# Reading a nanobody interface through its substitutions

The target is the ATP synthase F1 complex delta/epsilon subunit N-terminal domain-containing protein from Candidatus Levybacteria.

Target sequence: MKPKLNSRTISVVIKNKDGVVFEGDAKALTSINEKGIFDVLPLHENFVSVVRDFIRIHKANGTSQDIKIGEGVIKVIQNKVNVYVGFRA

Starting nanobody, numbered sequentially along the chain: QVQLQESGGGLVQAGGSLRLSCAASRSLSSNSFMNWYRQPPGMQRELVATIISGDRTFYADSVKGRFTISRDRARNTVYLQMNSLKPEDTGVYYCNARDYDEDSYDAEQYWGQGTQVTVSS

The predicted pose of the binder on its target:
């Protein structure tokens, strides 16, 4: 039996040096790293990666929000996703 | 299941242009990404261009200013206009769709079979 919808969310925080750019729950997150486009779903394994260009937040209501970024780093621990953006390497 | 079919590849001289097309067998959700990847000879496949919702586009640094991705939703087709081609653009170009519907949080991915692009000096 698959988990219910509420148990299948990730907690997303996106920050730059000036503060929080986005904070909220999501069904999934999509971005780009050196290997291409990747997704972070609930129960994703722990991981750290570069992100660039955009972050798509897949909302609970079935819509998406696309946030334009430069470069950044994403850190996924359990269902907590922290992204630090605003670097131009 | 969605099938993607690329066309428009071929042999072209450096400095020339090609337009690739990728036709999908049915419509994809409004949240779908359409992407072009390429695989140069002896190398790993790399992302070239992405078109997302609102027809916002993103490009690998190596192709910015020369390549343009676009989409015709009525024809279920995505295009890659490739201008000012260089020998290093040689490779097999693959169309990729990442389709997100409202009941699925894991993208369904579809890949075309690829179309060869060869740029001679």

Every structure and binding effect described here is a computed prediction, and none has been measured.

## 1. N31D

The model suggests that N31D leaves affinity for the target lower than before. Binder N31, in CDR1, makes a backbone hydrogen bond to target R56, and with aspartate there the nanobody cannot be placed with confidence. A backbone bond needs no particular side chain, so the contacts do not explain the drop. We keep the starting design.

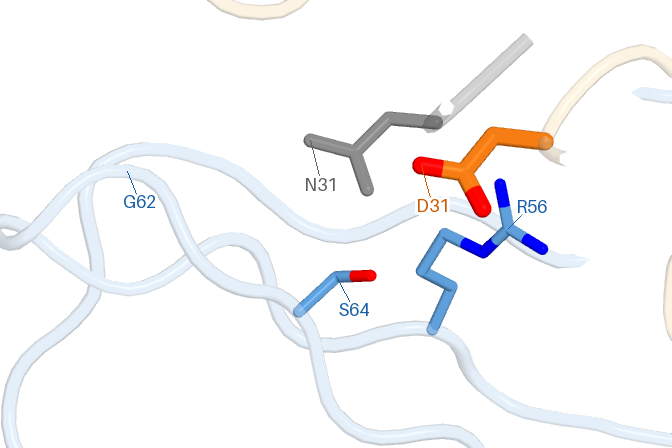
N31D near target R56, G62 and S64, with the old side chain gray, the new one orange and target residues blue. In every panel, a dashed line is a polar contact in that particular model; some don't hold up in repeat predictions, and the text doesn't count them.

## 2. D106F

D106F appears, in the prediction, to have essentially no effect on binding. Binder D106, in CDR3, rests against target L41 and lies close to the like charge of target D39. Phenylalanine keeps the leucine contact and removes that charge pairing, which suggests the repulsion costs little. The substitution is not kept.

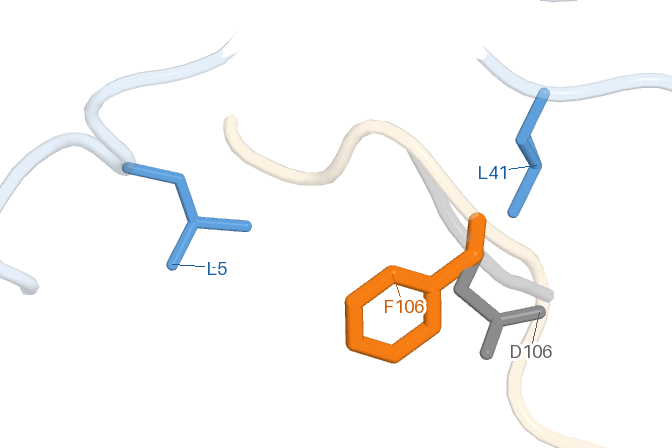
D106F with target L5 and L41.

## 3. R56I+R98W

With R56I+R98W in place, predicted binding is weaker than for the best design so far. The binder's own R56, in CDR2, only grazes target D66, whereas its R98, in CDR3, lies against target I37 and forms a salt bridge with target D39. The mutant has no reliable placement. Tryptophan cannot supply the positive charge, making position 98 the likelier cause, although the pair does not isolate it.

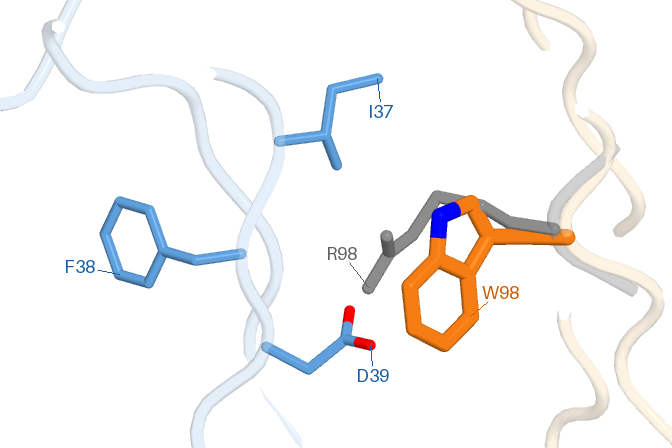
R98W overlaid on the earlier design's pose, with target I37, F38 and D39.

## 4. S32G+F33V

The predicted affinity of S32G+F33V is reduced. In CDR1, S32 has no steady target contact, while F33 covers target strand residues T30, I37, F54 and R56. The model cannot settle on a complex for this mutant. Valine may be too short to fill the site, or glycine may loosen the loop, and we cannot separate the two.

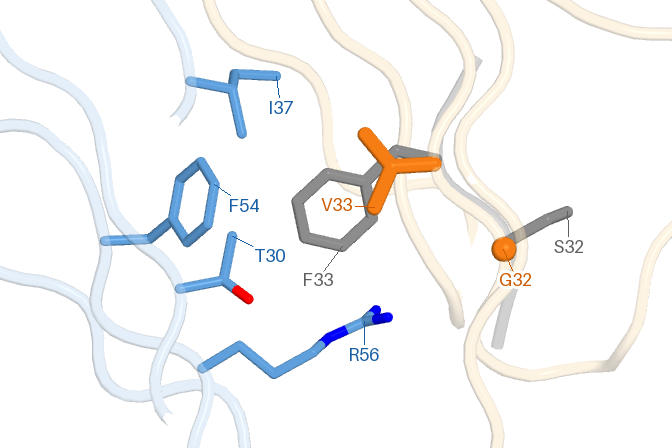
S32G+F33V superimposed on the earlier pose, with target T30, I37, F54 and R56.

## 5. N31A+I52G

Compared with the best design so far, N31A+I52G ranks lower for predicted binding. Binder N31 provides the backbone bond to target R56, and I52, in CDR2, sits against target F54 and D66. The mutant's position on the target is uncertain. Glycine removes the whole isoleucine side chain, so lost hydrophobic packing is a plausible cause, though alanine may contribute.

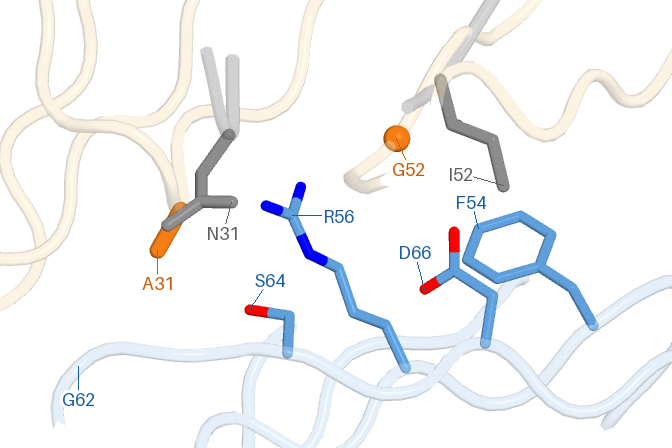
N31A+I52G with target F54, R56, G62, S64 and D66.

## 6. T50Q

According to the model, T50Q lowers affinity. Binder T50, in CDR2, lies against target I37, and no dependable complex emerges once it becomes glutamine. A longer, more polar side chain may be hard to accommodate beside this hydrophobic strand residue. The starting design remains the reference.

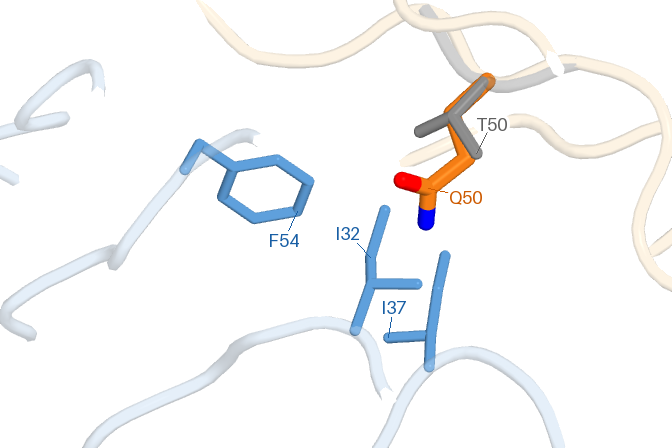
T50Q laid onto the earlier pose, with target I32, I37 and F54.

## 7. F33I

F33I appears to improve binding in the model. Isoleucine keeps the contacts with target F54 and R56 but gives up those that phenylalanine makes with target T30 and I37. The contacts alone therefore do not explain the gain. One possibility is that a compact, branched side chain lets the two surfaces seat better. F33I is carried forward.

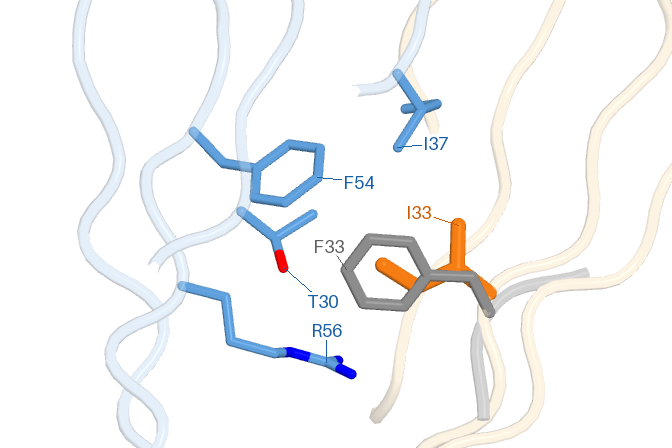
F33I with target T30, I37, F54 and R56.

## 8. T50N+Y100F

With T50N+Y100F in place, predicted binding is much weaker than for the best design so far. Binder T50 now only brushes target I32, I37 and F54. Y100, in CDR3, hydrogen bonds to target T30 and D39 and leans on target H58. The mutant yields no trustworthy pose. Asparagine brings an amide to a hydrophobic patch and phenylalanine lacks the tyrosine hydroxyl, so either could be responsible.

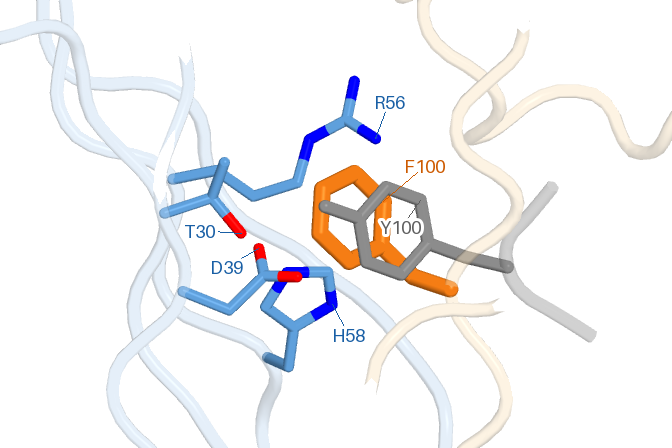
Y100F overlaid on the earlier pose, with target T30, D39, R56 and H58.

## 9. I33E

Predicted affinity for I33E is severely compromised. Binder I33 packs against target F54 and R56, and the glutamate mutant cannot be placed reliably. Although the nearby arginine offers a possible charge partner, burying a carboxylate beside a phenylalanine means stripping away its water. The site probably needs a nonpolar side chain.

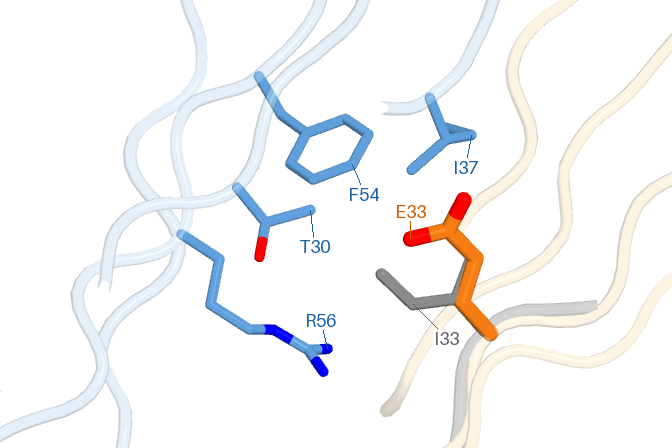
I33E superimposed on the earlier pose, with target T30, I37, F54 and R56.

## 10. N31S+Y105F

Against the best design so far, N31S+Y105F ranks about equally for predicted binding. Serine at binder position 31 preserves the backbone bond to target R56. In CDR3, Y105 hydrogen bonds to and lies along target loop residue R8, whereas F105 only skims target A28 and L41. The R8 contact seems dispensable here, unless the two substitutions offset each other. Neither is kept.

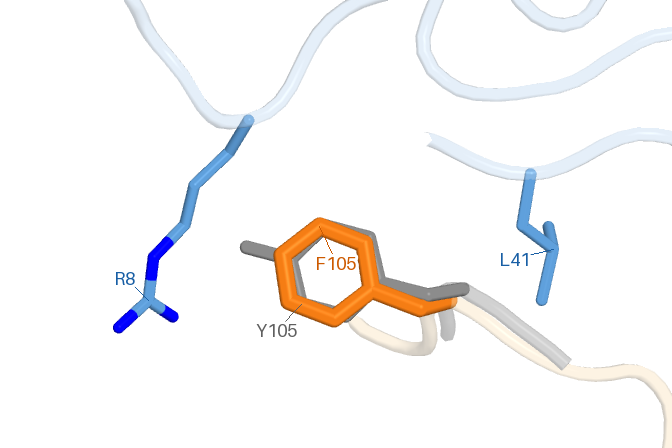
Y105F with target R8 and L41.

## 11. E102P

The model suggests that E102P raises affinity. Binder E102, in CDR3, has no consistent partner on the target. With proline, this position gains a backbone hydrogen bond to target K27 and packs against target G62. Proline restricts backbone rotation, so it may hold the loop in a shape that suits these strand residues. E102P joins F33I in the best design so far.

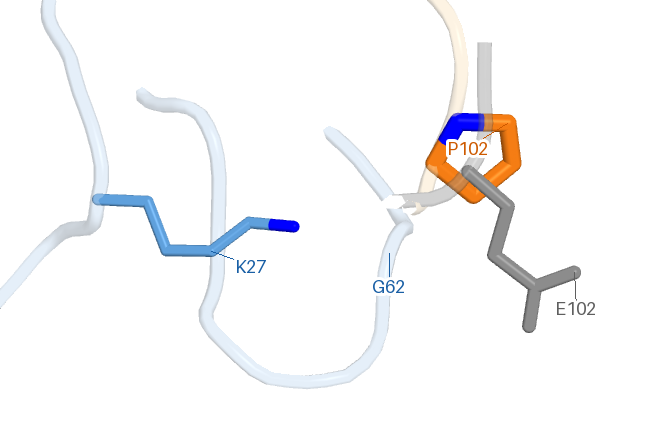
E102P with target K27 and G62.

## 12. I33L+Y100F

I33L+Y100F appears to impair predicted binding greatly. Binder L33 touches target F54 and R56, just as isoleucine does. F100 stays against target H58 and picks up target K27 and A28, but loses the hydrogen bonds to target T30 and D39.

Elsewhere, binder framework residue Y37 loses its hydrogen bond to the backbone of target I37, binder K64 approaches the like charge of target R88, and binder Y105 gains contact with target L41. The missing hydroxyl is the more obvious suspect, but leucine is not cleared by this pair.

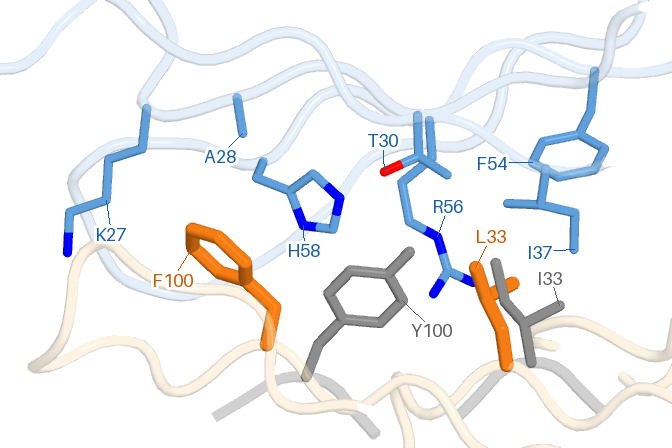
I33L+Y100F with target K27, A28, T30, I37, F54, R56 and H58.

## 13. I52T

With I52T in place, binding is predicted to be far weaker. Binder I52 rests on target F54 and D66, and the threonine mutant has no well-defined position on the target. Threonine is branched like isoleucine but smaller and polar. Together with the earlier glycine mutant, this suggests a need for hydrophobic bulk against target F54.

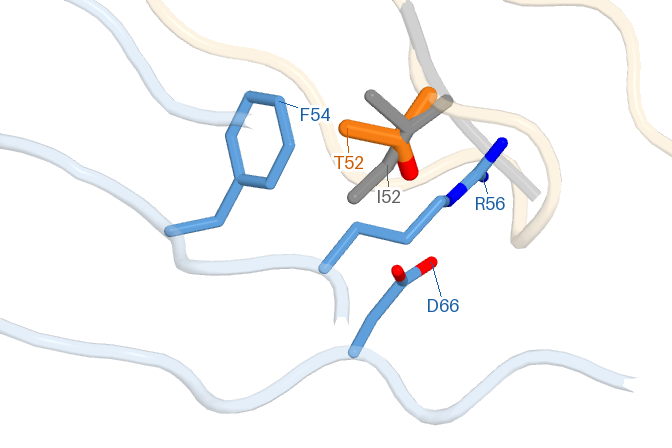
I52T laid onto the earlier pose, with target F54, R56 and D66.

## 14. D101F+A107P

Predicted affinity for D101F+A107P is improved. Both positions are in CDR3. D101 has no stable contact, and F101 only just reaches target K27. A107 grazes target D39, while P107 packs against it, and binder Y105 gains contact with target P42. Proline may stiffen the loop, and removing an aspartate may help near the acidic D39, but neither substitution can take the credit alone. Both are carried forward.

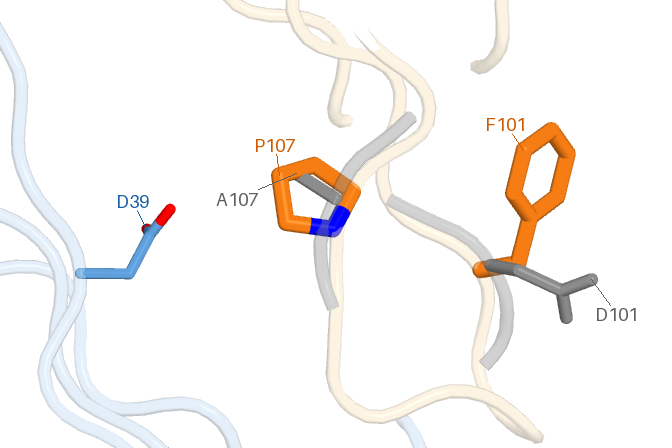
D101F+A107P with target D39.

## 15. R98L

Set beside the best design so far, R98L ranks far lower for predicted binding. Binder R98 packs along target I37 and pairs its charge with target D39, and without it the model finds no convincing complex. Leucine is hydrophobic but cannot form a salt bridge. This single substitution shows that the prediction depends on the arginine, probably through both its reach and its charge.

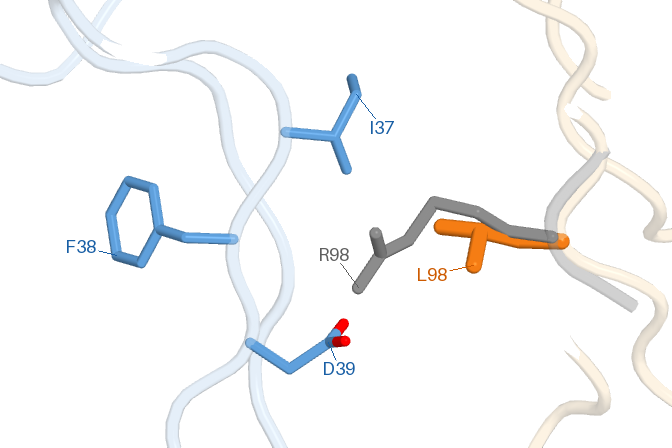
R98L overlaid on the earlier pose, with target I37, F38 and D39.

## 16. Y100F

The model puts the affinity of Y100F far below that of the best design so far. The binder's ring still meets target H58 and now touches target A28 and L41, but the hydrogen bonds to target T30 and D39 are gone. Binder P102 also leaves target G62, and binder Y105 loses both target P42 and its bond to the backbone of target R8. A new hydrogen bond from binder S53 to target D66 does not compensate.

Only a hydroxyl has been removed, so we can infer that it helps anchor CDR3. Its loss could also account for the two earlier mutants containing Y100F.

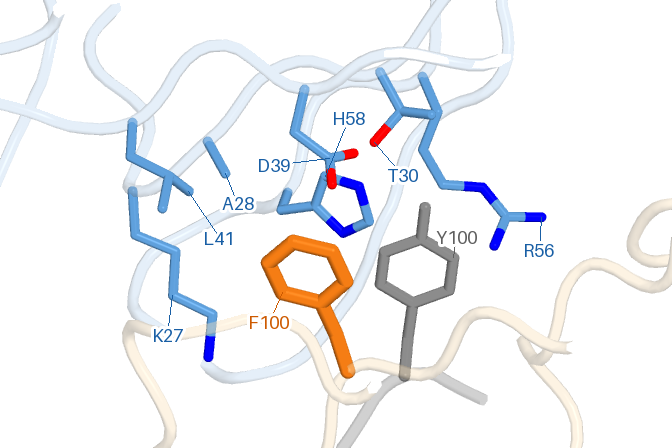
Y100F with target K27, A28, T30, D39, L41, R56 and H58.

## 17. T50V+R98V

T50V+R98V appears to weaken binding sharply in the prediction. Binder T50 lightly touches target I32, I37 and F54, and R98 supplies the packing on target I37 and the salt bridge to target D39. The mutant's placement is unresolved. Given the R98L result, losing arginine could explain the whole effect, so we learn little about valine at position 50.

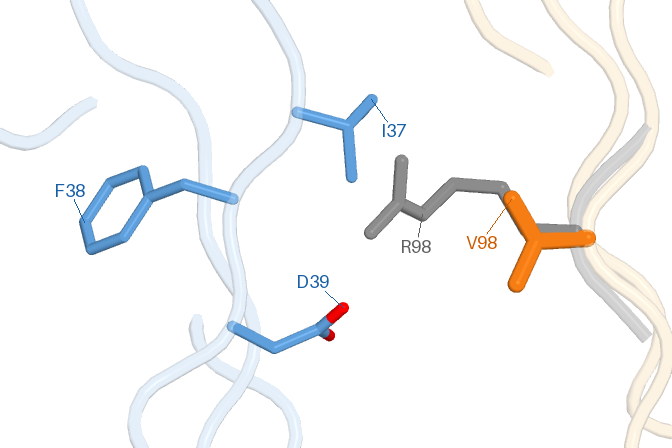
R98V superimposed on the earlier pose, with target I37, F38 and D39.

## 18. N31D

With N31D in place, predicted binding is about the same as for the best design so far. Binder D31 retains the backbone hydrogen bond to target R56. The same substitution lowers predicted affinity in the starting design, so its effect depends on context, perhaps because the improved interface tolerates more. It is not kept.

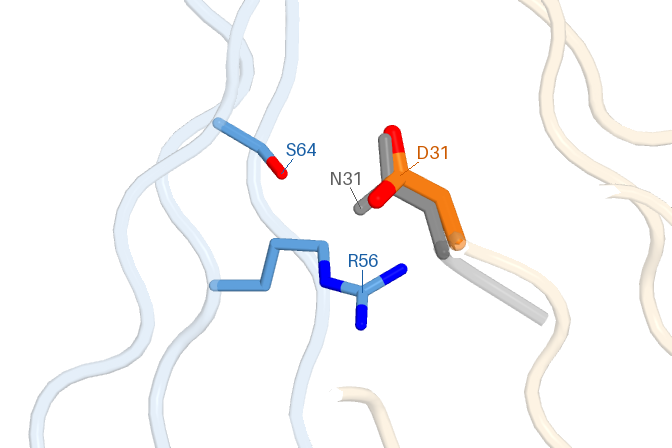
N31D with target R56 and S64.

## The resulting design

The best design overall carries F33I+D101F+E102P+A107P. It has a confidently modelled interface and ranks far above the starting design for predicted binding.

Final sequence: QVQLQESGGGLVQAGGSLRLSCAASRSLSSNSIMNWYRQPPGMQRELVATIISGDRTFYADSVKGRFTISRDRARNTVYLQMNSLKPEDTGVYYCNARDYFPDSYDPEQYWGQGTQVTVSS

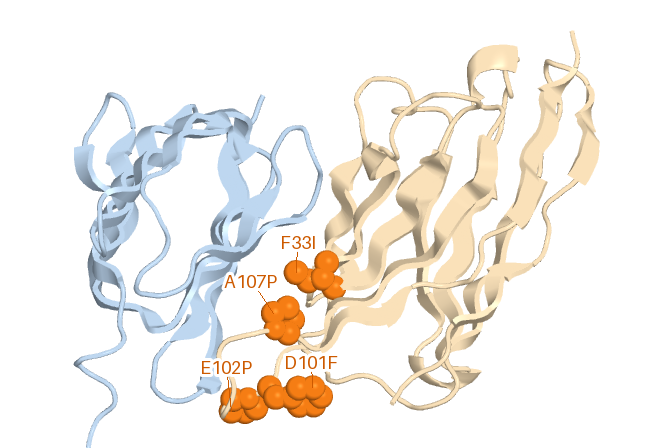
The whole final complex, with the target pale blue, the binder pale orange and side chains that differ from the start as orange spheres.

## What this target wants from a binder

The predictions favor a binder that meets target D39 with both a charge and a hydrogen bond. Arginine at binder position 98 provides the salt bridge, and tyrosine at 100 bonds to target D39 and T30. Every mutant that replaces either is predicted to bind more weakly.

Around target F54, the predictions favor hydrophobic side chains of the right size: isoleucine at binder position 33, where it outperforms phenylalanine, and isoleucine at 52. Binder F58 also covers this residue, while binder N35, Y37 and L47 engage target I37, although none of these four is tested by substitution. Threonine remains the best-supported choice at binder position 50.

In CDR3, the model favors proline at 102, with its backbone bond to target K27, and the combination of phenylalanine at 101 with proline at 107. Binder positions 31, 105 and 106 look more tolerant, though 31 depends on context. The changes to avoid, on these predictions, are a negative charge at 33, a small or polar residue at 52, an amide side chain at 50, and loss of either the arginine at 98 or the hydroxyl at 100.